Target: YdhG-like domain-containing protein, from bacteria.

Target sequence: MAKTENKTQPTEQDVASFLQQVEPAQKLEDCQQILNMMKKATGAEPKMWGGSIIGFGEYHYQYASGHEGDWFLTGFSPRKQNISVYIMAGFKRYEELMAQLGKYKTGKSCLYINKLEDVDKAVLEELIKLSARYVEENQSGC

Starting binder sequence: MSLKTLKKKVLKWVKKQNVDWFVEKNGYWVLTKKGEKVYDKVEKMFEKEGYPKHYNEFFDEFLDNQ

Folding the sequences together gives this model.
């Protein structure tokens, strides 16, 4: 059966150049701290995925439908109204951490924070680490 | 269909659903039940077209523009 790959790949776009555009200065500082957390958690250098996602690590997914491709273990994206933090293992196995994390909103795999000050940094770092490890070990994520 | 075209089609459909997206639960904000159902349908739409991971980025962009 011929494999069908996802078209999205990490890009050659420079992460440093992308981050230079982030305003205000406090959001840029928050992004740098999150970048460092994710770099430490994965042991990987940051790469741009698409136009606005800074991703770390890589795993290969395969769907029963035949769709397959590569995706990041964790990542973040500075947005106008928040910072999107991609917790690709999802949140259901981390309920105790989520209860201690602070002020945020969640989608299915994306944690939305207004600023890093709104959350406990040690809890966030642990969540990132556990999720990235889970995704890497299982070659599966949201 | 291209990812750009798919995003436009899904956006039009999502807007028609008129979802109240978040509810506070135990001190933090999570998707409403309707929000979860719409997320699931959108995820399926993206997967069917060969972009199984792109629904999260779609919702990031959508919510950021609300």
């Amino acid at each position: 059966m011929a494999k069908t790959e996802n078209k999205t790949q990490p890009t050659e776009q420079d992460v440093a150049s992308f981050l230079q555009q982030v305003e205000p200065a406090q959001k840029l500082e928050d992004c740098q701290q999150i970048l460092n957390m994710m770099k430490k958690a994965t042991g990987a250098e940051p790469k741009m995925w698409g136009g606005s996602i800074i991703g770390f690590g890589e795993y290969h997914y395969q769907y029963a439908s035949g769709h397959e491709g590569d995706w990041f273990l964790t990542g973040f994206s500075p947005r106008k109204q928040n910072i999107s933090v991609y917790i690709m293992a999802g949140f259901k196995r981390y309920e105790e951490l989520m209860a201690q994390l602070g002020k945020y909103k969640t989608g299915k795999s994306c944690l939305y924070i207004n600023k890093l000050e709104d959350v406990d940094k040690a809890v966030l770092e642990e969540l990132i680490k556990l999720s990235a490890r889970y995704v890497e070990e299982n070659q599966s994520g949201c | 269909m291209s990812l750009k075209t798919l995003k436009k089609k899904v956006l039009k459909w999502v807007k028609k659903q008129n979802v109240d997206w978040f509810v506070e639960k135990n001190g933090y904000w999570v998707l409403t039940k309707k929000g979860e159902k719409v997320y699931d349908k959108v995820e399926k739409m993206f997967e069917k077209e060969g972009y199984p991971k792109h629904y999260n980025e779609f919702f990031d962009e959508f919510l950021d523009n609300q």

Nothing here was measured experimentally; all structures and binding effects were computational predictions.

## Candidate 1: Glu47→Tyr and Tyr51→Phe

Binder Glu47, in helix 2, lay against target Tyr63 and made a backbone hydrogen bond to His67, while binder loop residue Tyr51 touched target Lys7. Swapping them for Tyr and Phe gave a better predicted binder, which became the parent sequence.

Tyr47 kept the old contacts, added packing against target Ser65 and His67, and hydrogen-bonded to Ser65. Phe51 still touched Lys7. The broader contact at position 47 may have helped, but neither swap was tested alone.

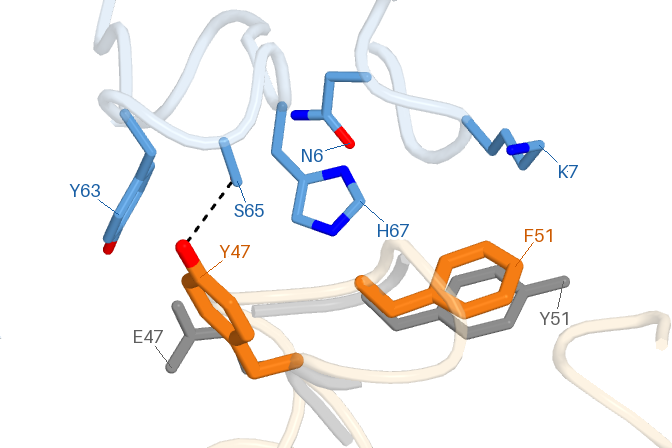
Glu47→Tyr and Tyr51→Phe near target Lys7, Tyr63, Ser65 and His67, with old side chains gray, new ones orange and target residues blue. Throughout, dashed lines are the polar contacts of just the one model drawn; the text follows the consensus of the predictions, so the two can differ.

## Candidate 2: Val30→Asp

Binder Val30, in strand 2, only grazed target Thr106. Per the model, Val30→Asp probably lowered affinity sharply, and it was discarded. No reliable binding mode emerged. Valine favors strands and aspartate does not, so the swap may have unsettled the strand that paired with the target's backbone.

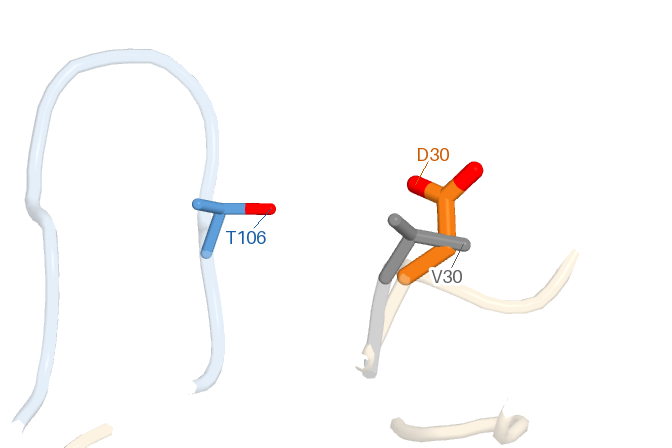
Val30→Asp, overlaid on the parent's pose beside target Thr106.

## Candidate 3: Tyr28→Val and Glu57→Lys

Binder Tyr28, in strand 2, rested on target Tyr104, and binder Glu57, in helix 3, on target Ile53. The double swap was predicted to be strongly affinity-lowering and was dropped. The binder could not be placed with confidence. Either the lost ring or the reversed charge could have been responsible.

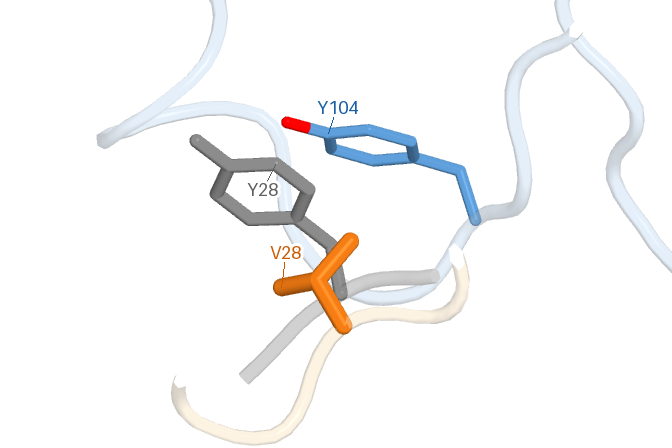
Tyr28→Val, overlaid on the parent's pose beside target Tyr104.

## Candidate 4: Tyr28→Phe and Gly50→Tyr

Binder Tyr28 touched target Tyr104, while the binder's loop residue Gly50 just brushed target Lys7 and His67. This candidate's affinity was estimated to be far below that of the parent sequence, which was retained. No dependable complex was found. Since Phe preserved the ring, replacing a flexible loop glycine was a plausible but unproven cause.

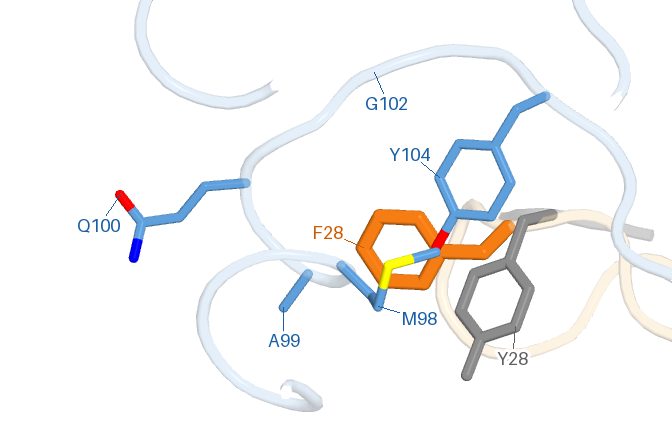
Tyr28→Phe with target Met98, Gly102 and Tyr104.

## Candidate 5: Trp29→Tyr and His54→Trp

Binder Trp29, in strand 2, paired its backbone with target Tyr104 and Thr106 and leaned on Lys105. Binder His54, in helix 3, touched target Trp71 and hydrogen-bonded to Thr8. With both swaps, the binder was expected to bind more strongly, and both were carried forward.

Tyr29 preserved the strand pairing. Trp54 kept the histidine's contacts and also reached target Gly50, while binder Glu57 gained a salt bridge to target Arg79. The larger ring at 54 may have filled its site better, though its contribution was not isolated.

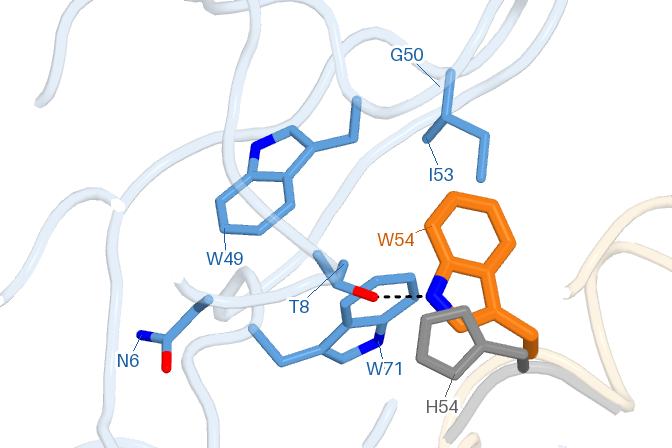
His54→Trp among target Thr8, Trp49, Gly50, Ile53 and Trp71.

## Candidate 6: Glu57→Trp and Asp64→Asn

In binder helix 3, Glu57 contacted target Ile53 and Arg79. Binder Asp64 lay against target Arg79 and Lys80 and hydrogen-bonded to the backbone of Lys80 and Gln81. The prediction was a much worse binder, and neither swap was kept. Its placement was uncertain. Removing two acids beside a basic target loop probably cost electrostatic attraction.

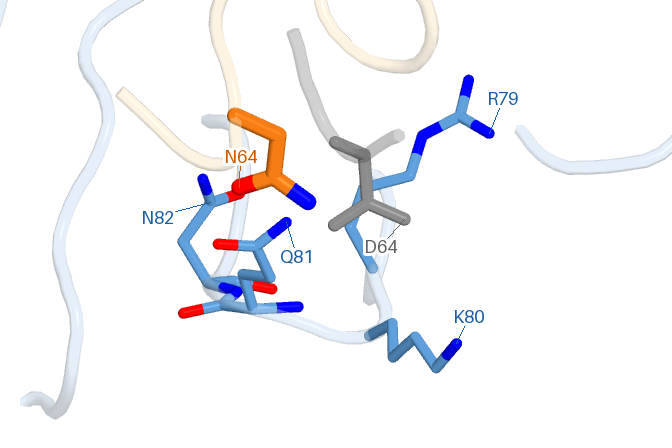
Asp64→Asn, overlaid on the parent's pose near target Arg79, Lys80, Gln81 and Asn82.

## Candidate 7: Lys41→Glu

Binder Lys41, in helix 2, had no stable contact with the target. Per the model, Lys41→Glu probably left affinity about the same, so the parent sequence stood. Glutamate made no stable contact either, which likely explained why the charge reversal was tolerated.

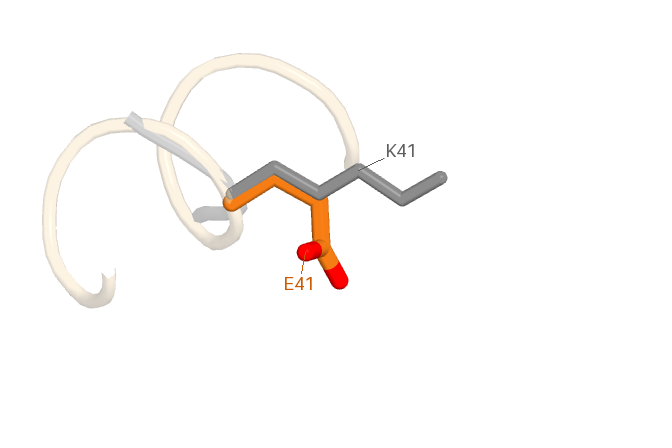
Lys41→Glu, with no target residue close enough to draw.

## Candidate 8: Tyr29→Arg and Pro52→Leu

Binder Tyr29 paired with target Tyr104 and Thr106 and touched Lys105. The binder's loop residue Pro52 sat against target Tyr61 and Tyr63. The candidate was modelled as severely affinity-lowering and was rejected.

No convincing pose remained. Arginine may have been repelled by Lys105, or losing proline may have loosened the turn into helix 3.

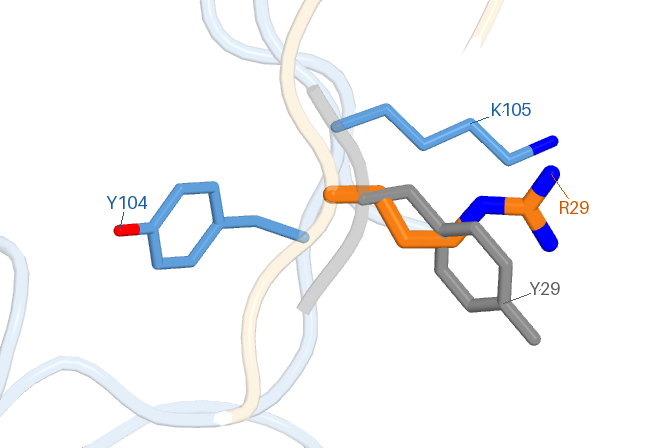
Tyr29→Arg beside target Tyr104 and Lys105.

## Candidate 9: Val30→His

Binder Val30 had only marginal contact with target Thr106. Affinity with histidine was estimated to be lower than that of the parent sequence, so valine stayed.

His30 was equally marginal, and binder Tyr39 gained contact with target Gly107, so the contacts did not explain the loss. As with aspartate, a poorer fit to the strand was possible.

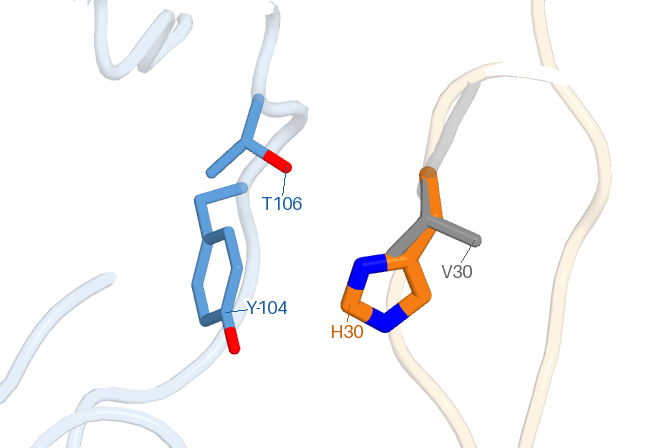
Val30→His near target Tyr104 and Thr106.

## Candidate 10: Glu57→Trp

Binder Glu57 touched target Ile53 and formed a salt bridge with Arg79. Given tryptophan there, the binder was expected to bind far less strongly, and the swap was dropped.

Trp57 still touched Ile53, but target Arg79 lost its salt bridges to both this position and binder Asp60. A bulky neutral ring apparently suited this charged site poorly, which could also have contributed to the result for candidate 6.

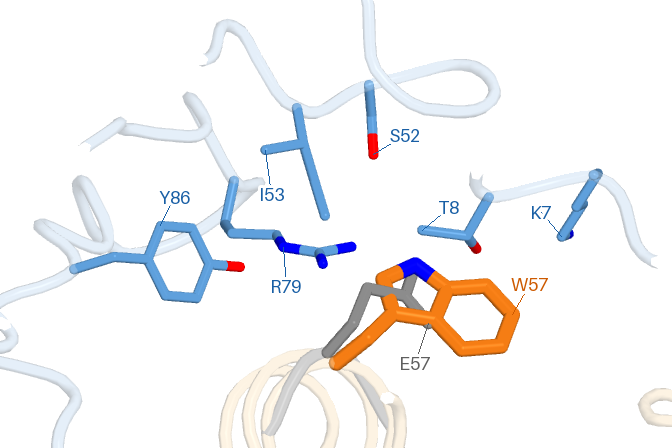
Glu57→Trp near target Ser52, Ile53, Arg79 and Tyr86.

## Candidate 11: Asp60→Ser

Binder Asp60, in helix 3, formed a salt bridge with target Arg79 and hydrogen bonds with Ser84 and Tyr86. Asp60→Ser yielded a better predicted binder and entered the parent sequence.

Ser60 hydrogen-bonded to target Arg79 and Ser84. Binder Phe22, Tyr39 and Trp54 gained contacts with target Tyr112, Gly107 and Ile53, respectively. A small neutral hydroxyl may have satisfied the polar partners without the cost of burying a charge.

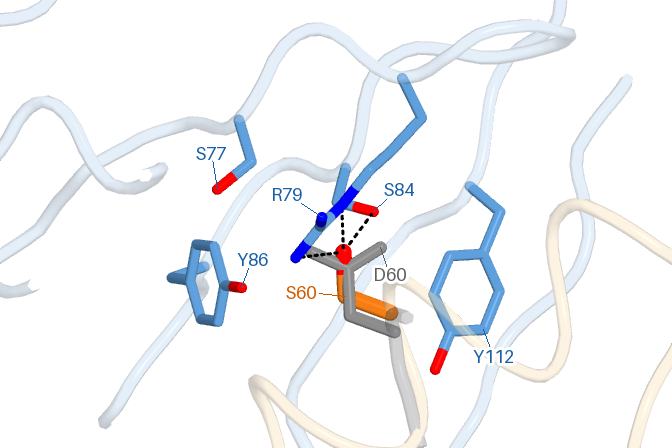
Asp60→Ser among target Ser77, Arg79, Ser84, Tyr86 and Tyr112.

## Candidate 12: Lys48→Ala and Glu57→Asp

Binder Lys48, in helix 2, scarcely reached target His67, while binder Glu57 engaged target Ser52, Ile53 and Arg79. The pair of swaps was computed to be roughly affinity-preserving and was not adopted.

Ala48 had no lasting contact. Asp57 reproduced the glutamate's interactions, including the salt bridge, suggesting that either acid could serve.

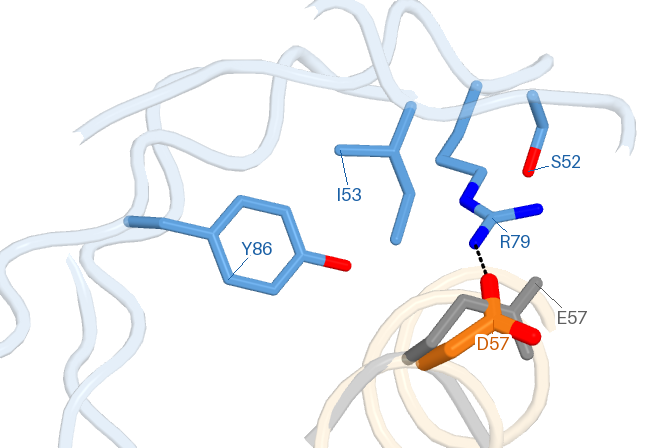
Glu57→Asp near target Ser52, Ile53, Arg79 and Tyr86.

## Candidate 13: Phe22→Tyr

Binder Phe22, in strand 1, lay against target Lys105 and Tyr112. With tyrosine, estimated affinity was close to that of the parent sequence, which was left unchanged. Tyr22 kept the Lys105 contact but lost Tyr112, hinting that the latter contact mattered little.

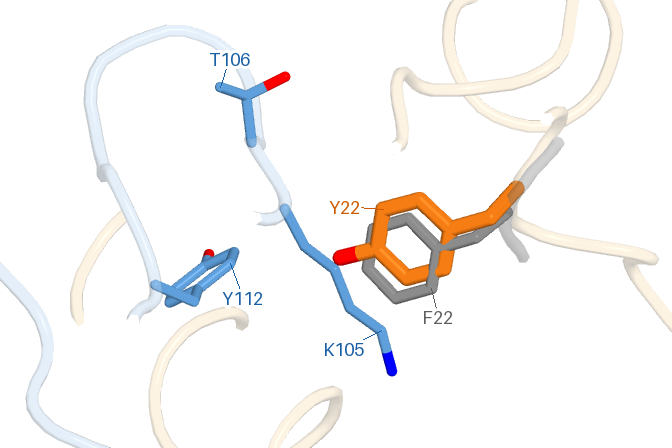
Phe22→Tyr beside target Lys105, Thr106 and Tyr112.

## Candidate 14: Tyr47→Glu and Ser60→Asp

Binder Tyr47 covered target Tyr63, Ser65 and His67, and binder Ser60 hydrogen-bonded to target Arg79 and Ser84. With both starting residues restored, the binder was predicted to bind much more weakly, so neither reversion was kept.

Glu47 lost its hold on target His67. Asp60 traded the serine's hydrogen bonds for contacts with target Cys110 and Tyr112. The loss agreed with the earlier gains at these positions but could not be divided between them.

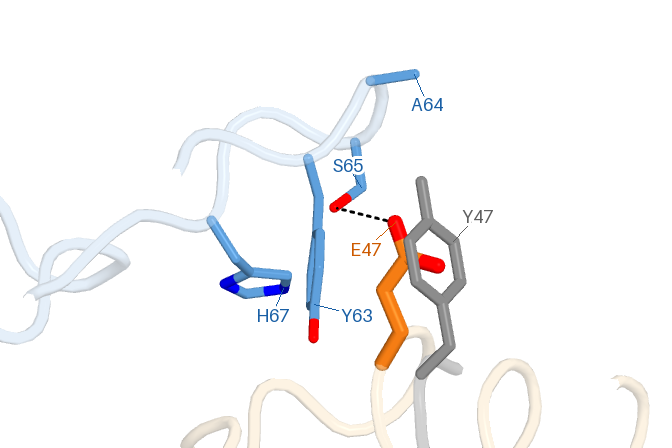
Tyr47→Glu near target Tyr63, Ser65 and His67.

## Candidate 15: Phe59→Met

Binder Phe59, in helix 3, only skimmed target Tyr112. Phe59→Met produced a better binder in the prediction and was carried forward.

Met59 made a backbone hydrogen bond to target Tyr112. Binder Trp54 reached target Trp49, and binder Tyr55 and Asn56 engaged target Cys142. Some contacts disappeared, including the salt bridge from binder Glu57 to target Arg79, so that bridge appeared dispensable here. Flexible methionine may have let the helix settle more favorably.

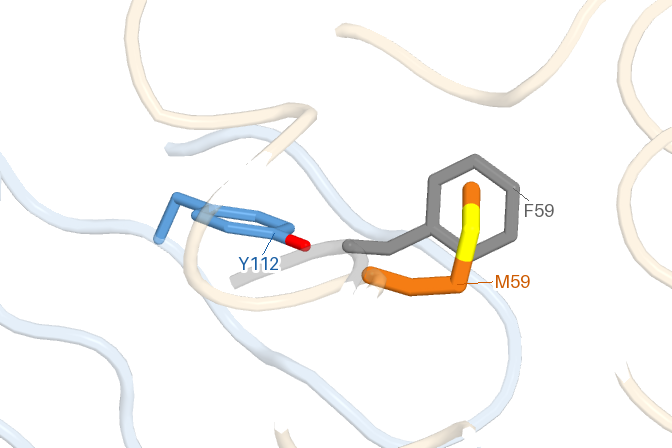
Phe59→Met beside target Tyr112.

## Candidate 16: Tyr47→Glu and Lys53→His

Binder Tyr47 lay across target Tyr63, Ser65 and His67. Binder Lys53, in helix 3, rested on target Tyr61 and Trp71 and hydrogen-bonded to Tyr59, Tyr63 and the backbone of Gly141 and Cys142. Per the model, these swaps probably lowered affinity, and they were set aside.

Glu47 lost target Ser65, while His53 lost the bonds to target Tyr63, Gly141 and Cys142. Histidine likely lacked lysine's reach, although either swap could have caused the decline.

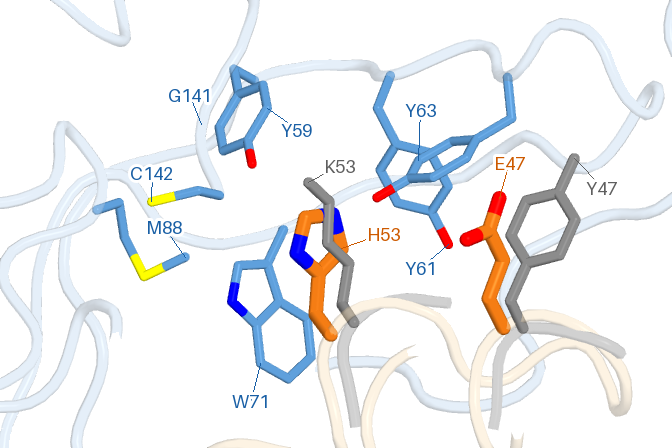
Lys53→His and Tyr47→Glu with target Tyr59, Tyr61, Tyr63, Trp71, Gly141 and Cys142.

## Candidate 17: Glu61→Phe

Binder Glu61, in helix 3, leaned on target Arg79. Glu61→Phe was predicted to be affinity-lowering and was not retained.

Phe61 still touched Arg79, but other contacts shifted: some formed, while binder Glu57 and Asp64 lost hydrogen bonds to target Ser52 and Lys80, respectively. An acid probably complemented this basic loop better than a ring did.

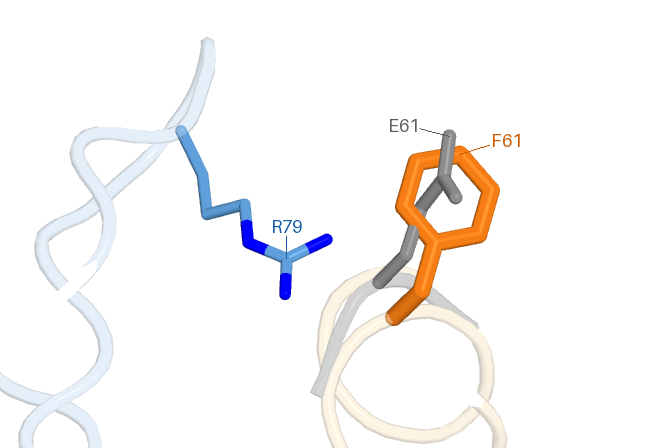
Glu61→Phe beside target Arg79.

## Candidate 18: Tyr28→Gln and Val30→Tyr

In binder strand 2, Tyr28 touched target Tyr104 and Val30 lightly met target Thr106. Estimated affinity fell far below that of the parent sequence, and the candidate was discarded. No trustworthy pose was obtained. Changing both neighbors of binder Tyr29 may have disrupted its backbone pairing with the target.

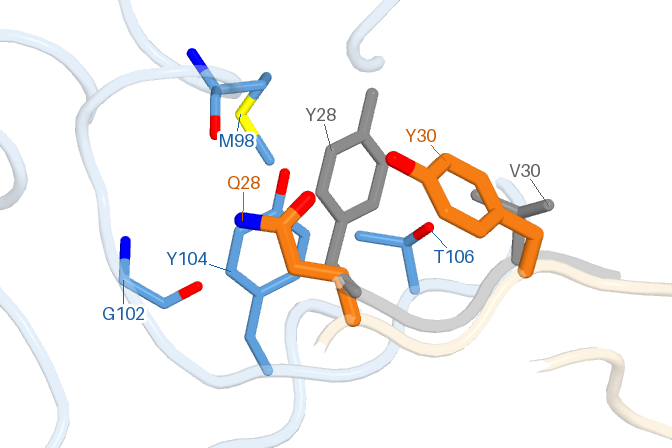
Tyr28→Gln and Val30→Tyr, overlaid on the parent's pose near target Met98, Gly102, Tyr104 and Thr106.

## Candidate 19: Phe22→Leu and Ser60→Asp

Binder Phe22 touched target Lys105, and binder Ser60 hydrogen-bonded to target Arg79, Ser84 and Tyr86. With these swaps, the binder was expected to bind far less strongly, so the parent sequence was kept.

Leu22 still met Lys105, and Asp60 formed a salt bridge with Arg79. However, binder Tyr55 and Asn56 lost target Cys142, and binder Glu57 lost its bond to target Ser52. Aspartate may have shifted helix 3, in keeping with serine's advantage in candidate 11, but leucine could not be cleared.

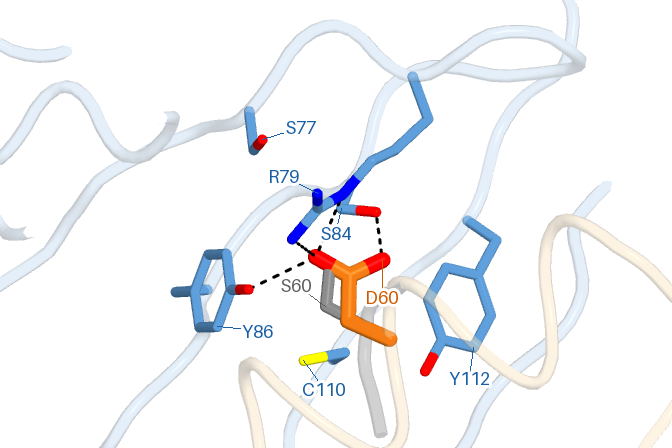
Ser60→Asp among target Arg79, Ser84, Tyr86, Cys110 and Tyr112.

## The final design

Candidate 15 was the best overall. It carried Trp29→Tyr, Glu47→Tyr, Tyr51→Phe, His54→Trp, Phe59→Met and Asp60→Ser, and was predicted to bind far better than the starting design, with a confidently modelled interface.

Final binder sequence: MSLKTLKKKVLKWVKKQNVDWFVEKNGYYVLTKKGEKVYDKVEKMFYKEGFPKWYNEFMSEFLDNQ

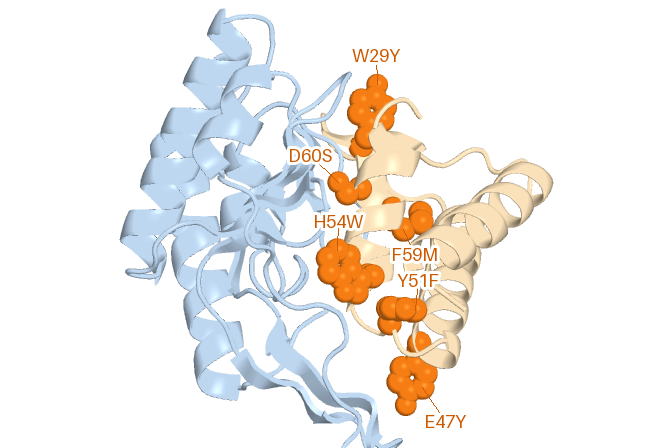
The final complex, with the target pale blue, the binder pale orange and side chains that differ from the start as orange spheres.

## What the predictions favored

Along binder strand 2, the predictions favored backbone pairing from position 29 to target Tyr104 and Thr106, with an aromatic residue there flanked by Tyr28 and Val30. Replacing Val30 with Asp or His was costly despite its slight contact. Every candidate that replaced Tyr28 fared much worse, though each carried a second swap.

In helix 2 and the following loop, the favored design set binder Tyr47 against target Tyr63, Ser65 and His67, binder Phe51 against target Lys7, and binder Pro52 against target Tyr61 and Tyr63. Binder Asp40 and Glu43 formed salt bridges with target Lys108 but were never varied.

Helix 3 carried much of the interface. Single swaps supported flexible Met at 59, small polar Ser at 60, and acids at 57 and 61 near target Arg79. Paired swaps gave weaker support for a long, positive Lys at 53, a large aromatic Trp at 54 and Asp at 64. The predictions argued against aromatic rings at binder positions 57 or 61, against Asp at 60 and, less certainly, against replacing the binder's loop residues Gly50 and Pro52.